# Minibinder substitutions against an SRPBCC family protein

The target was an SRPBCC family protein from Chloroflexota.

Target sequence: MLRDIAATRLIEVFCRQEDALAVIWEIQNIEKTEVKADAVQVNKQTEHTGTYKVRGHFAGIPWHNEFAYVLHEQGFHSTEAHPPASGARIQGGFVAVATGEQSCTILHYEQYVLPQWAVPLKPLIVWYLQWSMQKELHDLRAIILERAAKDMTQSKVSAQTSTLVPKSGPPG

Starting minibinder: MTDDEREADALLEAYARRYPNERDFFRSRDPRGRRLALIYAYVIGDPDLPGRRFDYETIQRLVRR

The predicted pose of the binder on its target:
């Protein structure tokens, strides 16, 4: 399809899959990782579904949208809450799959149906998406590993408390 | 060759044709590359492509290869 784009990026994270999923399932973290987003407002509707509104910039061009998300066992998937009648579509998500006891692969994907006028720009759009998505994965990995390190330090502090010499974890 | 593997190969080829900018990803001959393409195709899915979603255990078996 001339109008269709899929962009994928992968990153390896040396953590348990559940550690990665805990961060991925917190939809608000999109505000911290999404290069194209300046502000995110999450409206949780059920335990596993909801919407989020995004304001930001795509290659310097201001944009905003609202997405419906669904949490699933391996991450989340999101689609436009109000897809236009033109048939243009945006969807994406994150998936974490275990590759070992302390390793997982995180896939980030974005899928678009471009408006017809954007088709000549497709190679540039794909390049920008791939670059921005790789940065988003690096930022996501940093958040996951920071949280995992805090959990390890918390467990160590609890064990040391039983030995009467508690030591706080790394600075915040 | 199992029916699951034959269906997976057909699905990955459909993805390669649908998204030619990612065709090297979907047509990977490397075992790790093939595993990642299967994660995309079976975990995420695409509402516009024929395919089926396997349960978690089946996906893990296919990814482990």
């Amino acid at each position: 399809m001339l109008r269709d784009i899929a962009a994928t990026r992968l990153i390896e994270v040396f953590c348990r899959q559940e550690d990665a999923l805990a961060v991925i399932w917190e939809i608000q973290n999109i505000e911290k990782t999404e290069v194209k987003a300046d502000a995110v407002q999450v409206n949780k509707q059920t335990e596993h579904t909801g919407t989020y509104k995004v304001r930001g910039h795509f290659a310097g061009i201001p944009w905003h949208n609202e997405f419906a998300y669904v949490l699933h066992e391996q991450g989340f998937h999101s689609t436009e809450a109000h897809p236009p009648a033109s048939g243009a579509r945006i969807q994406g998500g994150f998936v974490a799959v275990a590759t070992g006891e302390q390793s997982c692969t995180i896939l980030h994907y974005e899928q678009y149906v471009l408006p017809q006028w954007a088709v000549p720009l497709k190679p540039l759009i794909v390049w920008y998406l791939q670059w921005s998505m790789q940065k988003e994965l690096h930022d996501l990995r940093a958040i996951i590993l920071e949280r995992a390190a805090k959990d390890m330090t918390q467990s160590k502090v609890s064990a040391q408390t039983s030995t009467l010499v508690p030591k706080s974890g790394p600075p915040g | 060759m199992t029916d699951d593997e034959r269906e997976a190969d057909a699905l990955l080829e459909a993805y390669a044709r649908r998204y030619p900018n990612e065709r090297d990803f979907f047509r990977s001959r490397d075992p790790r590359g093939r595993r990642l393409a299967l994660i995309y195709a079976y975990v995420i899915g695409d509402p516009d492509l024929p395919g089926r979603r396997f349960d978690y255990e089946t996906i893990q078996r296919l990814v482990r290869r």

All structures and binding outcomes described here were computed, not measured.

## Along the target's N-terminal strand

Round 1 made the binder substitutions E22K, G45N and Y56F, which per the predictions appeared to compromise binding. Binder E22 had hydrogen-bonded to the backbone and side chain of target T8, while G45 grazed target Q111 and Y56 lay against target Q74. The variant could not be placed reliably, so loss of the glutamate's hydrogen bonds was only a possible cause. The starting design remained the current lead.

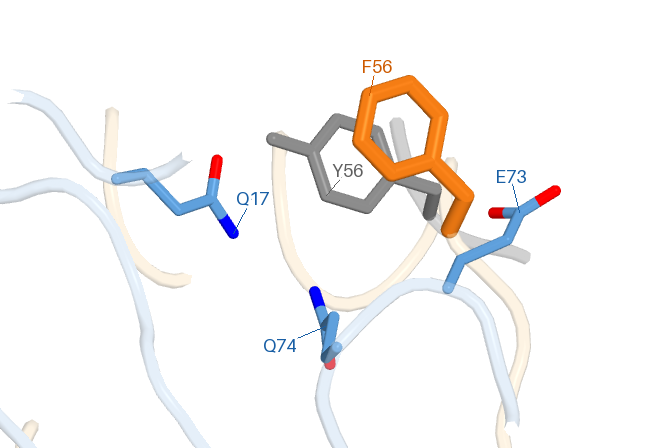
Y56F overlaid on the earlier pose, with the old side chain gray, the new one orange, and target Q17, E73 and Q74 blue. These views use one predicted model apiece and draw its polar contacts as dashes; the description keeps to bonds found in a majority of the models.

Round 2 combined Y19F, F25L and R32T, and the computed expectation was much stronger binding. F19 kept the tyrosine's contacts with target D4, I5 and A6 and added target Q111, while L25 still rested on target T8. T32 met target T99, where arginine had found no stable partner. Shedding a hydroxyl and a long charged side chain may have allowed a closer fit, though no substitution was tested alone. All three were carried forward in the current lead.

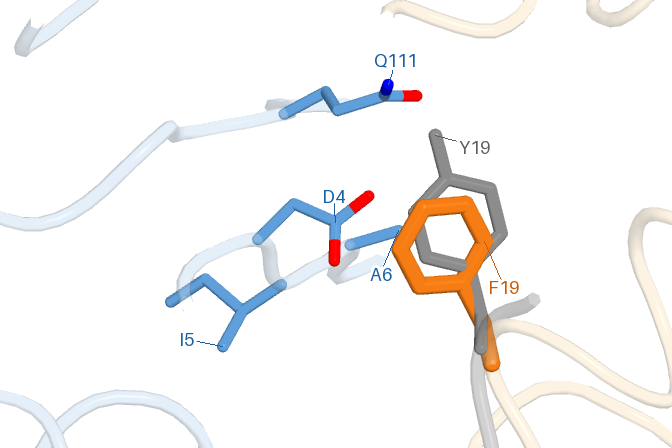
Y19F beside target D4, I5, A6 and Q111.

## Helix 3 on the target's sheet

In round 3, the L36M and P47V form was predicted to perform worse than the current lead. Binder L36, in helix 3, had sat on a largely nonpolar patch of target V95, V97, T105 and L107. Methionine kept these contacts and also reached target L10 and I106, while V47, in a previously unengaged loop position, brushed target R89 and Q91. The wider contacts did not explain the decline, although binder Y40 lost its hydrogen bond to target Q111.

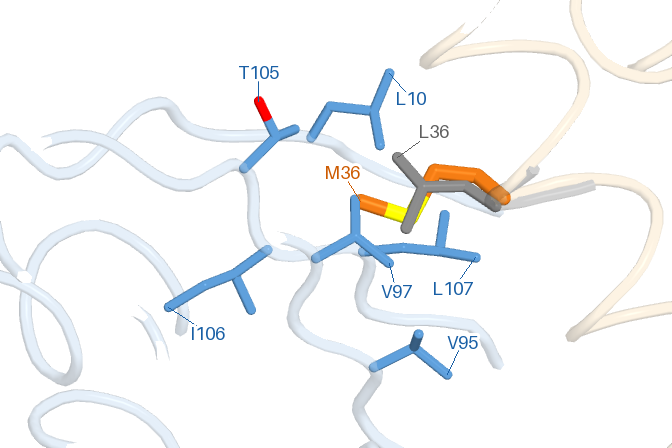
L36M among target L10, V95, V97, T105, I106 and L107.

Round 4 tried L36Q, I59V and R64Y, which appeared to impair modelled binding. In a shifted pose, Q36 left target V95, V97 and T105 and hydrogen-bonded to the backbone of target T8, whose side-chain bond to binder E22 disappeared. Position 64 traded a salt bridge with target E73 for contacts with target V97 and T99, and position 59 stayed off the interface. A polar amide probably suited the valine patch less well than leucine.

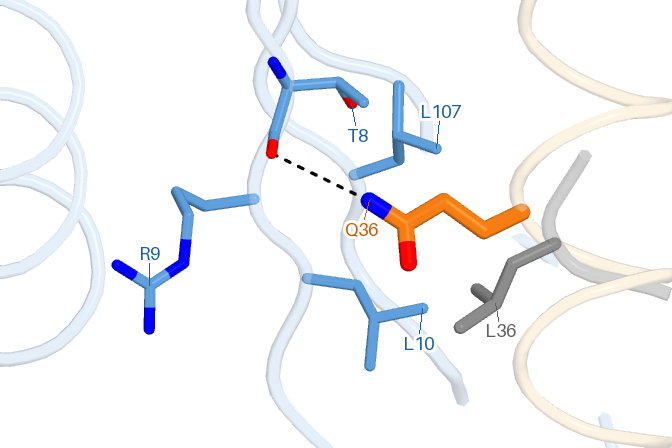
L36Q with target T8, R9, L10 and L107, the old binder overlaid on the new pose.

Round 5 introduced Y15F, L36E and I44L, which were expected to weaken binding greatly. No dependable pose emerged. In the current lead, Y15 only skimmed target Q111, whereas I44 lay against target H77, Q91, Y109 and Q111. Burying a charge on the nonpolar patch beneath binder position 36 was a likely cost, and reshaping position 44 may have added to it.

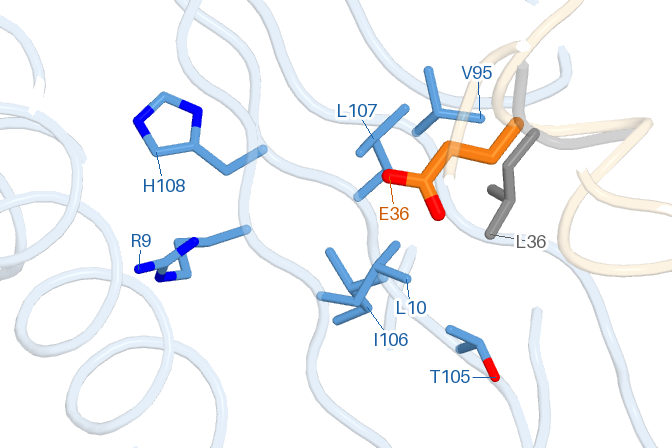
L36E overlaid on the earlier pose, with target R9, L10, V95, T105, I106, L107 and H108.

## The loop at position 19 and helix 3

In round 6, the F19L, L36V and V43A form was predicted to fare far worse than the current lead. The binder shifted, leaving L19 touching only target A6, and V36 only target V97 and L107. A43 kept target H77 and added a hydrogen bond through its own backbone, but binder R18 lost its salt bridge to target D4. The smaller side chains seemed to cover too little of the sheet.

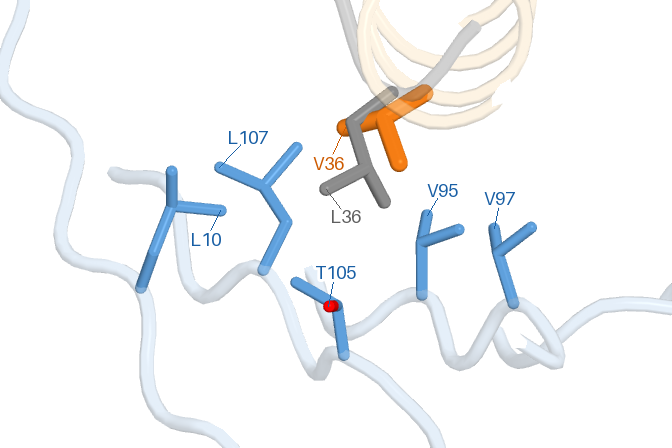
L36V with target L10, V95, V97, T105 and L107.

Round 7 made F19S, Y40A and Q60E, which per the calculations severely compromised binding. Binder Y40 had leaned on target Y109 and hydrogen-bonded to target Q111, while Q60 scarcely reached target E73. The variant's placement was uncertain, but removing the aromatic rings at both 19 and 40 plausibly stripped away important packing.

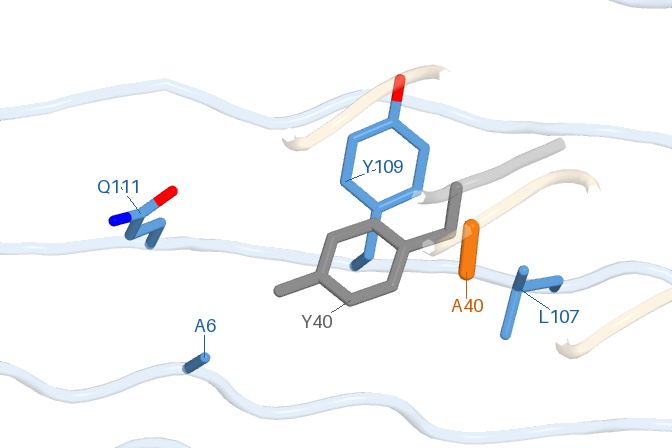
Y40A with target A6, L107, Y109 and Q111.

Round 8 paired F19R with V63L, and the prediction was weaker binding. R19 hydrogen-bonded to target Q111 but gave up the ring's packing across target D4, I5 and A6. L63 gained only a glancing contact with target Q74. Binder R18 lost its salt bridge and E22 its bond to the target T8 backbone, suggesting that phenylalanine helped hold the loop along the strand.

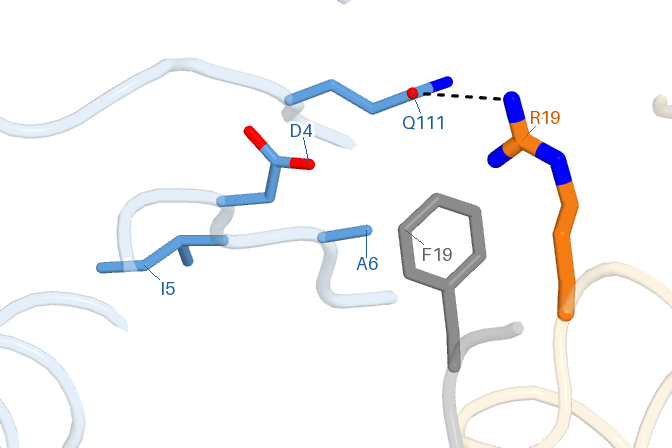
F19R with target D4, I5, A6 and Q111.

In round 9, the F19E and L36I form performed far below the current lead in the predictions. There was no reliable pose from which to read new contacts. Glutamate may have been repelled by target D4, which the ring had covered, and isoleucine's branch near the backbone may have fitted the valine patch poorly.

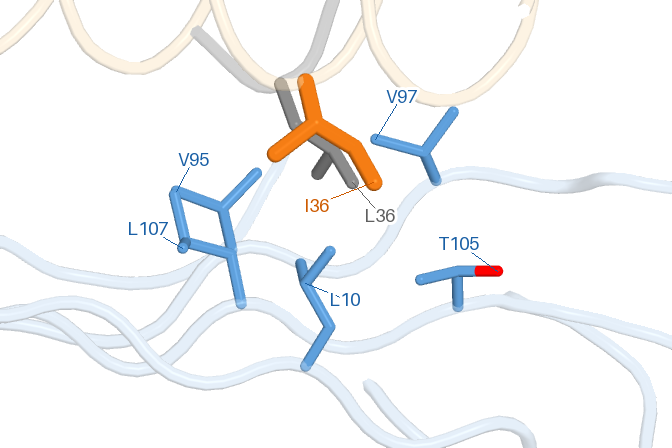
L36I with target L10, V95, V97, T105 and L107.

Round 10 combined F19Y, L36I and I44V, which appeared to cut modelled binding sharply. Although conservative, these substitutions altered side chains that had covered the target's N-terminal strand, valine patch and Y109 region, and the variant found no convincing placement. Exact shape seemed to matter, but the individual effects could not be separated.

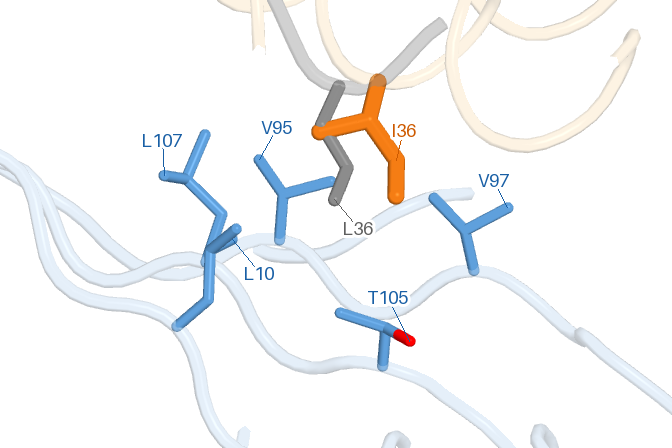
L36I beside target L10, V95, V97, T105 and L107.

Round 11 tried L36F, I44E and G45N, with a computed expectation of much weaker binding. The pose moved, F36 retained only target V97, and E44 lost all of isoleucine's stable contacts. N45 newly met target H77, which binder V43 released. The ring may have been too bulky at 36, and the carboxylate ill suited to lying against target Y109.

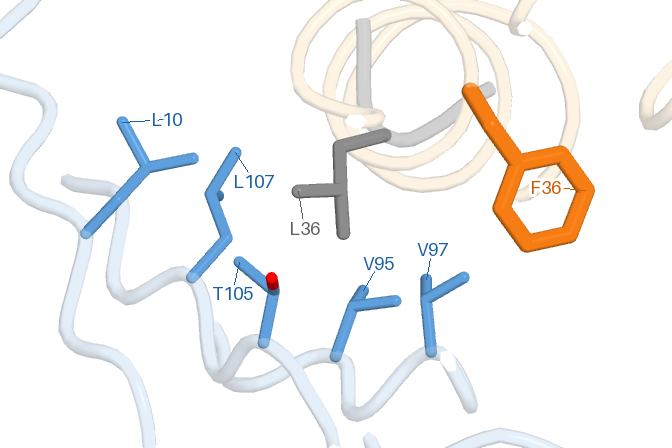
L36F with target L10, V95, V97, T105 and L107.

## Helix 3 between target H77 and T99

In round 12, the V43N and I59F form was predicted to bind better than the current lead. N43 kept valine's contact with target H77 and added a hydrogen bond to it through the binder backbone. F59 lightly touched target Q74, where isoleucine had made no lasting contact, and binder Y40 gained target T8. Helix 3 may have seated more favorably, though neither substitution was isolated. Both were carried forward in the current lead.

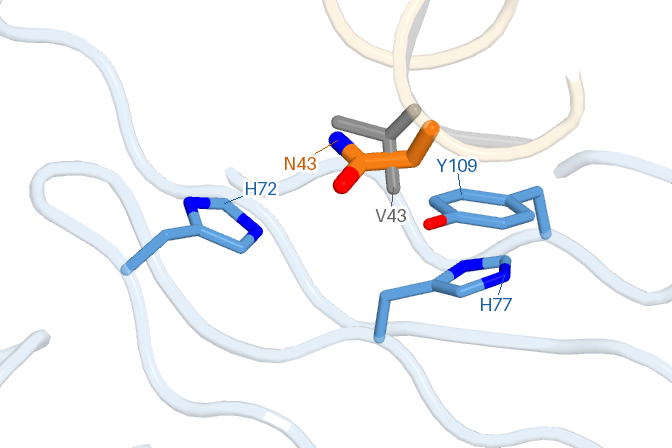
V43N with target H72, H77 and Y109.

Round 13 made the reversions T32R and N43V, which per the predictions badly compromised binding. R32 lost threonine's contact with target T99, and V43 lay against target H77 and Y109 without the hydrogen bond. Binder L36 also slipped off target V95 and T105. Since the previous lead had accommodated V43, the size of the drop suggested that arginine contributed.

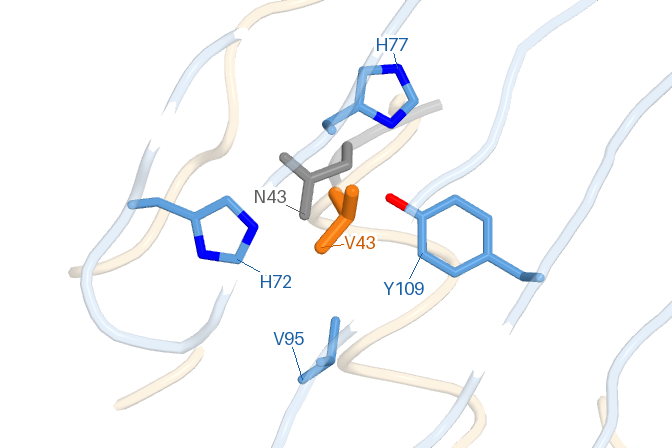
N43V with target H72, H77, V95 and Y109.

Round 14 introduced T32R, L36A and L49K, and binding was expected to be far weaker. No trustworthy pose was obtained. Binder L49 had lacked a steady partner, so the likelier causes were at 32 and 36, which had held helix 3 against target T99 and the valine patch.

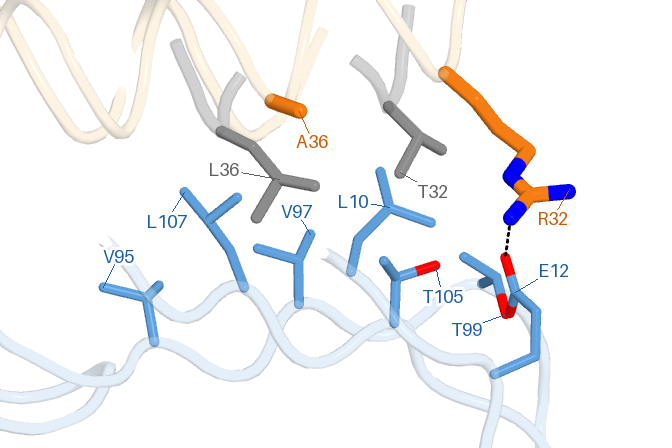
L36A and T32R with target L10, E12, V95, V97, T99, T105 and L107.

In round 15, the form with just T32R and L36A was predicted to fall far behind the current lead. In a shifted pose, R32 merely grazed target L10, and A36 target L10 and L107. Binder E22 also lost its hydrogen bond to the target T8 side chain. The pair therefore caused a large predicted loss without L49K.

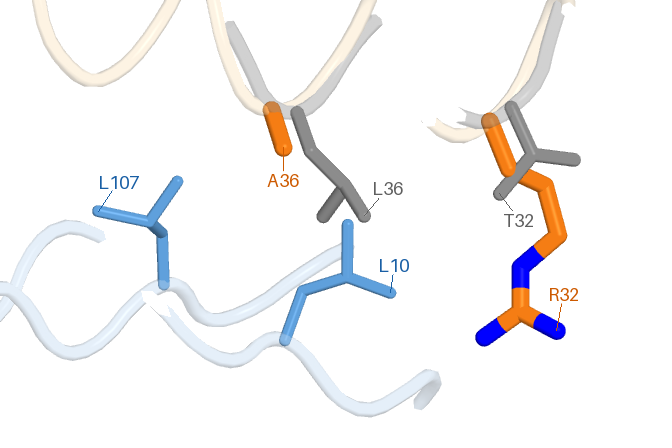
L36A and T32R with target L10 and L107, the old binder overlaid on the new pose.

Round 16 paired L36A with R53Q, which appeared to reduce computed binding greatly. Of leucine's partners, A36 kept only target L107, while binder position 53 had no stable contact before or after. With T32 still present, the missing leucine packing was the most plausible explanation.

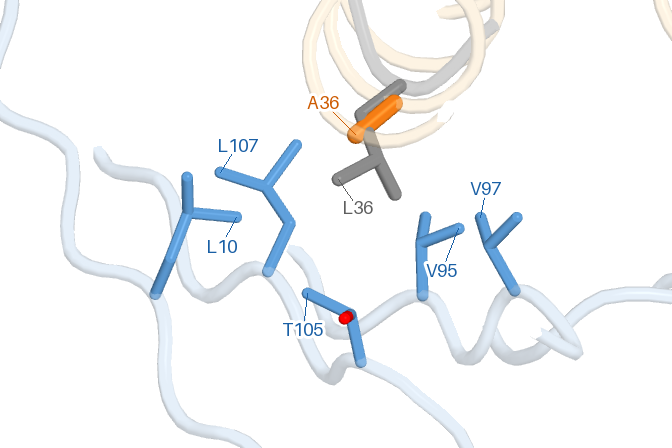
L36A with target L10, V95, V97, T105 and L107.

## The whole interface

The best design overall came from round 12. It carried Y19F, F25L, R32T, V43N and I59F, had a confidently modelled interface, and was predicted to bind far better than the start.

Final minibinder: MTDDEREADALLEAYARRFPNERDLFRSRDPTGRRLALIYAYNIGDPDLPGRRFDYETFQRLVRR

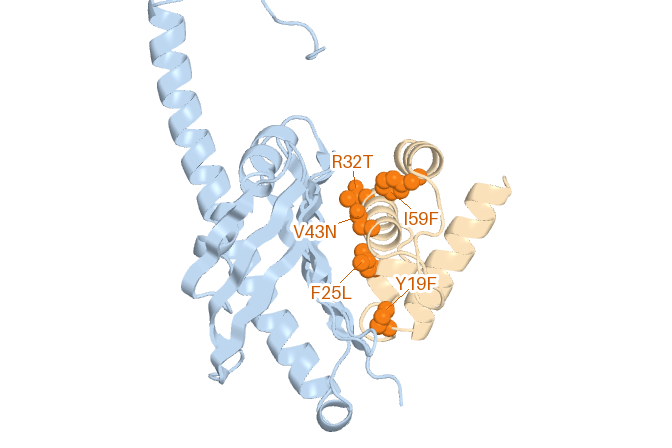
The final complex, with the target pale blue, the binder pale orange, and side chains that differ from the start as orange spheres.

The predictions favored a binder that laid a loop along the target's N-terminal strand and a helix across its sheet. In the loop, this meant a nonpolar aromatic F19 over target D4, I5 and A6. Polar residues flanked it, with R18 salt-bridged to target D4, N21 hydrogen-bonded to the target A6 backbone, and E22 to target T8, on which L25 also rested.

On helix 3, the predictions favored leucine at 36 against target V95, V97, T105 and L107, with I39 alongside on target Q74 and V95. Y40 supplied a ring for target Y109 and a hydrogen bond for target Q111, and I44 added aliphatic packing there. The preferred designs had a compact threonine at 32 by target T99, and the best had asparagine at 43 by target H77.

The predictions argued against charge at binder positions 19, 36 and 44, a return to arginine at 32, and removal of the rings at 19 and 40. Every variant that replaced L36 fell behind, whether the new residue was smaller, larger, polar or differently branched. Because substitutions always came in groups, these preferences for single positions remained inferences.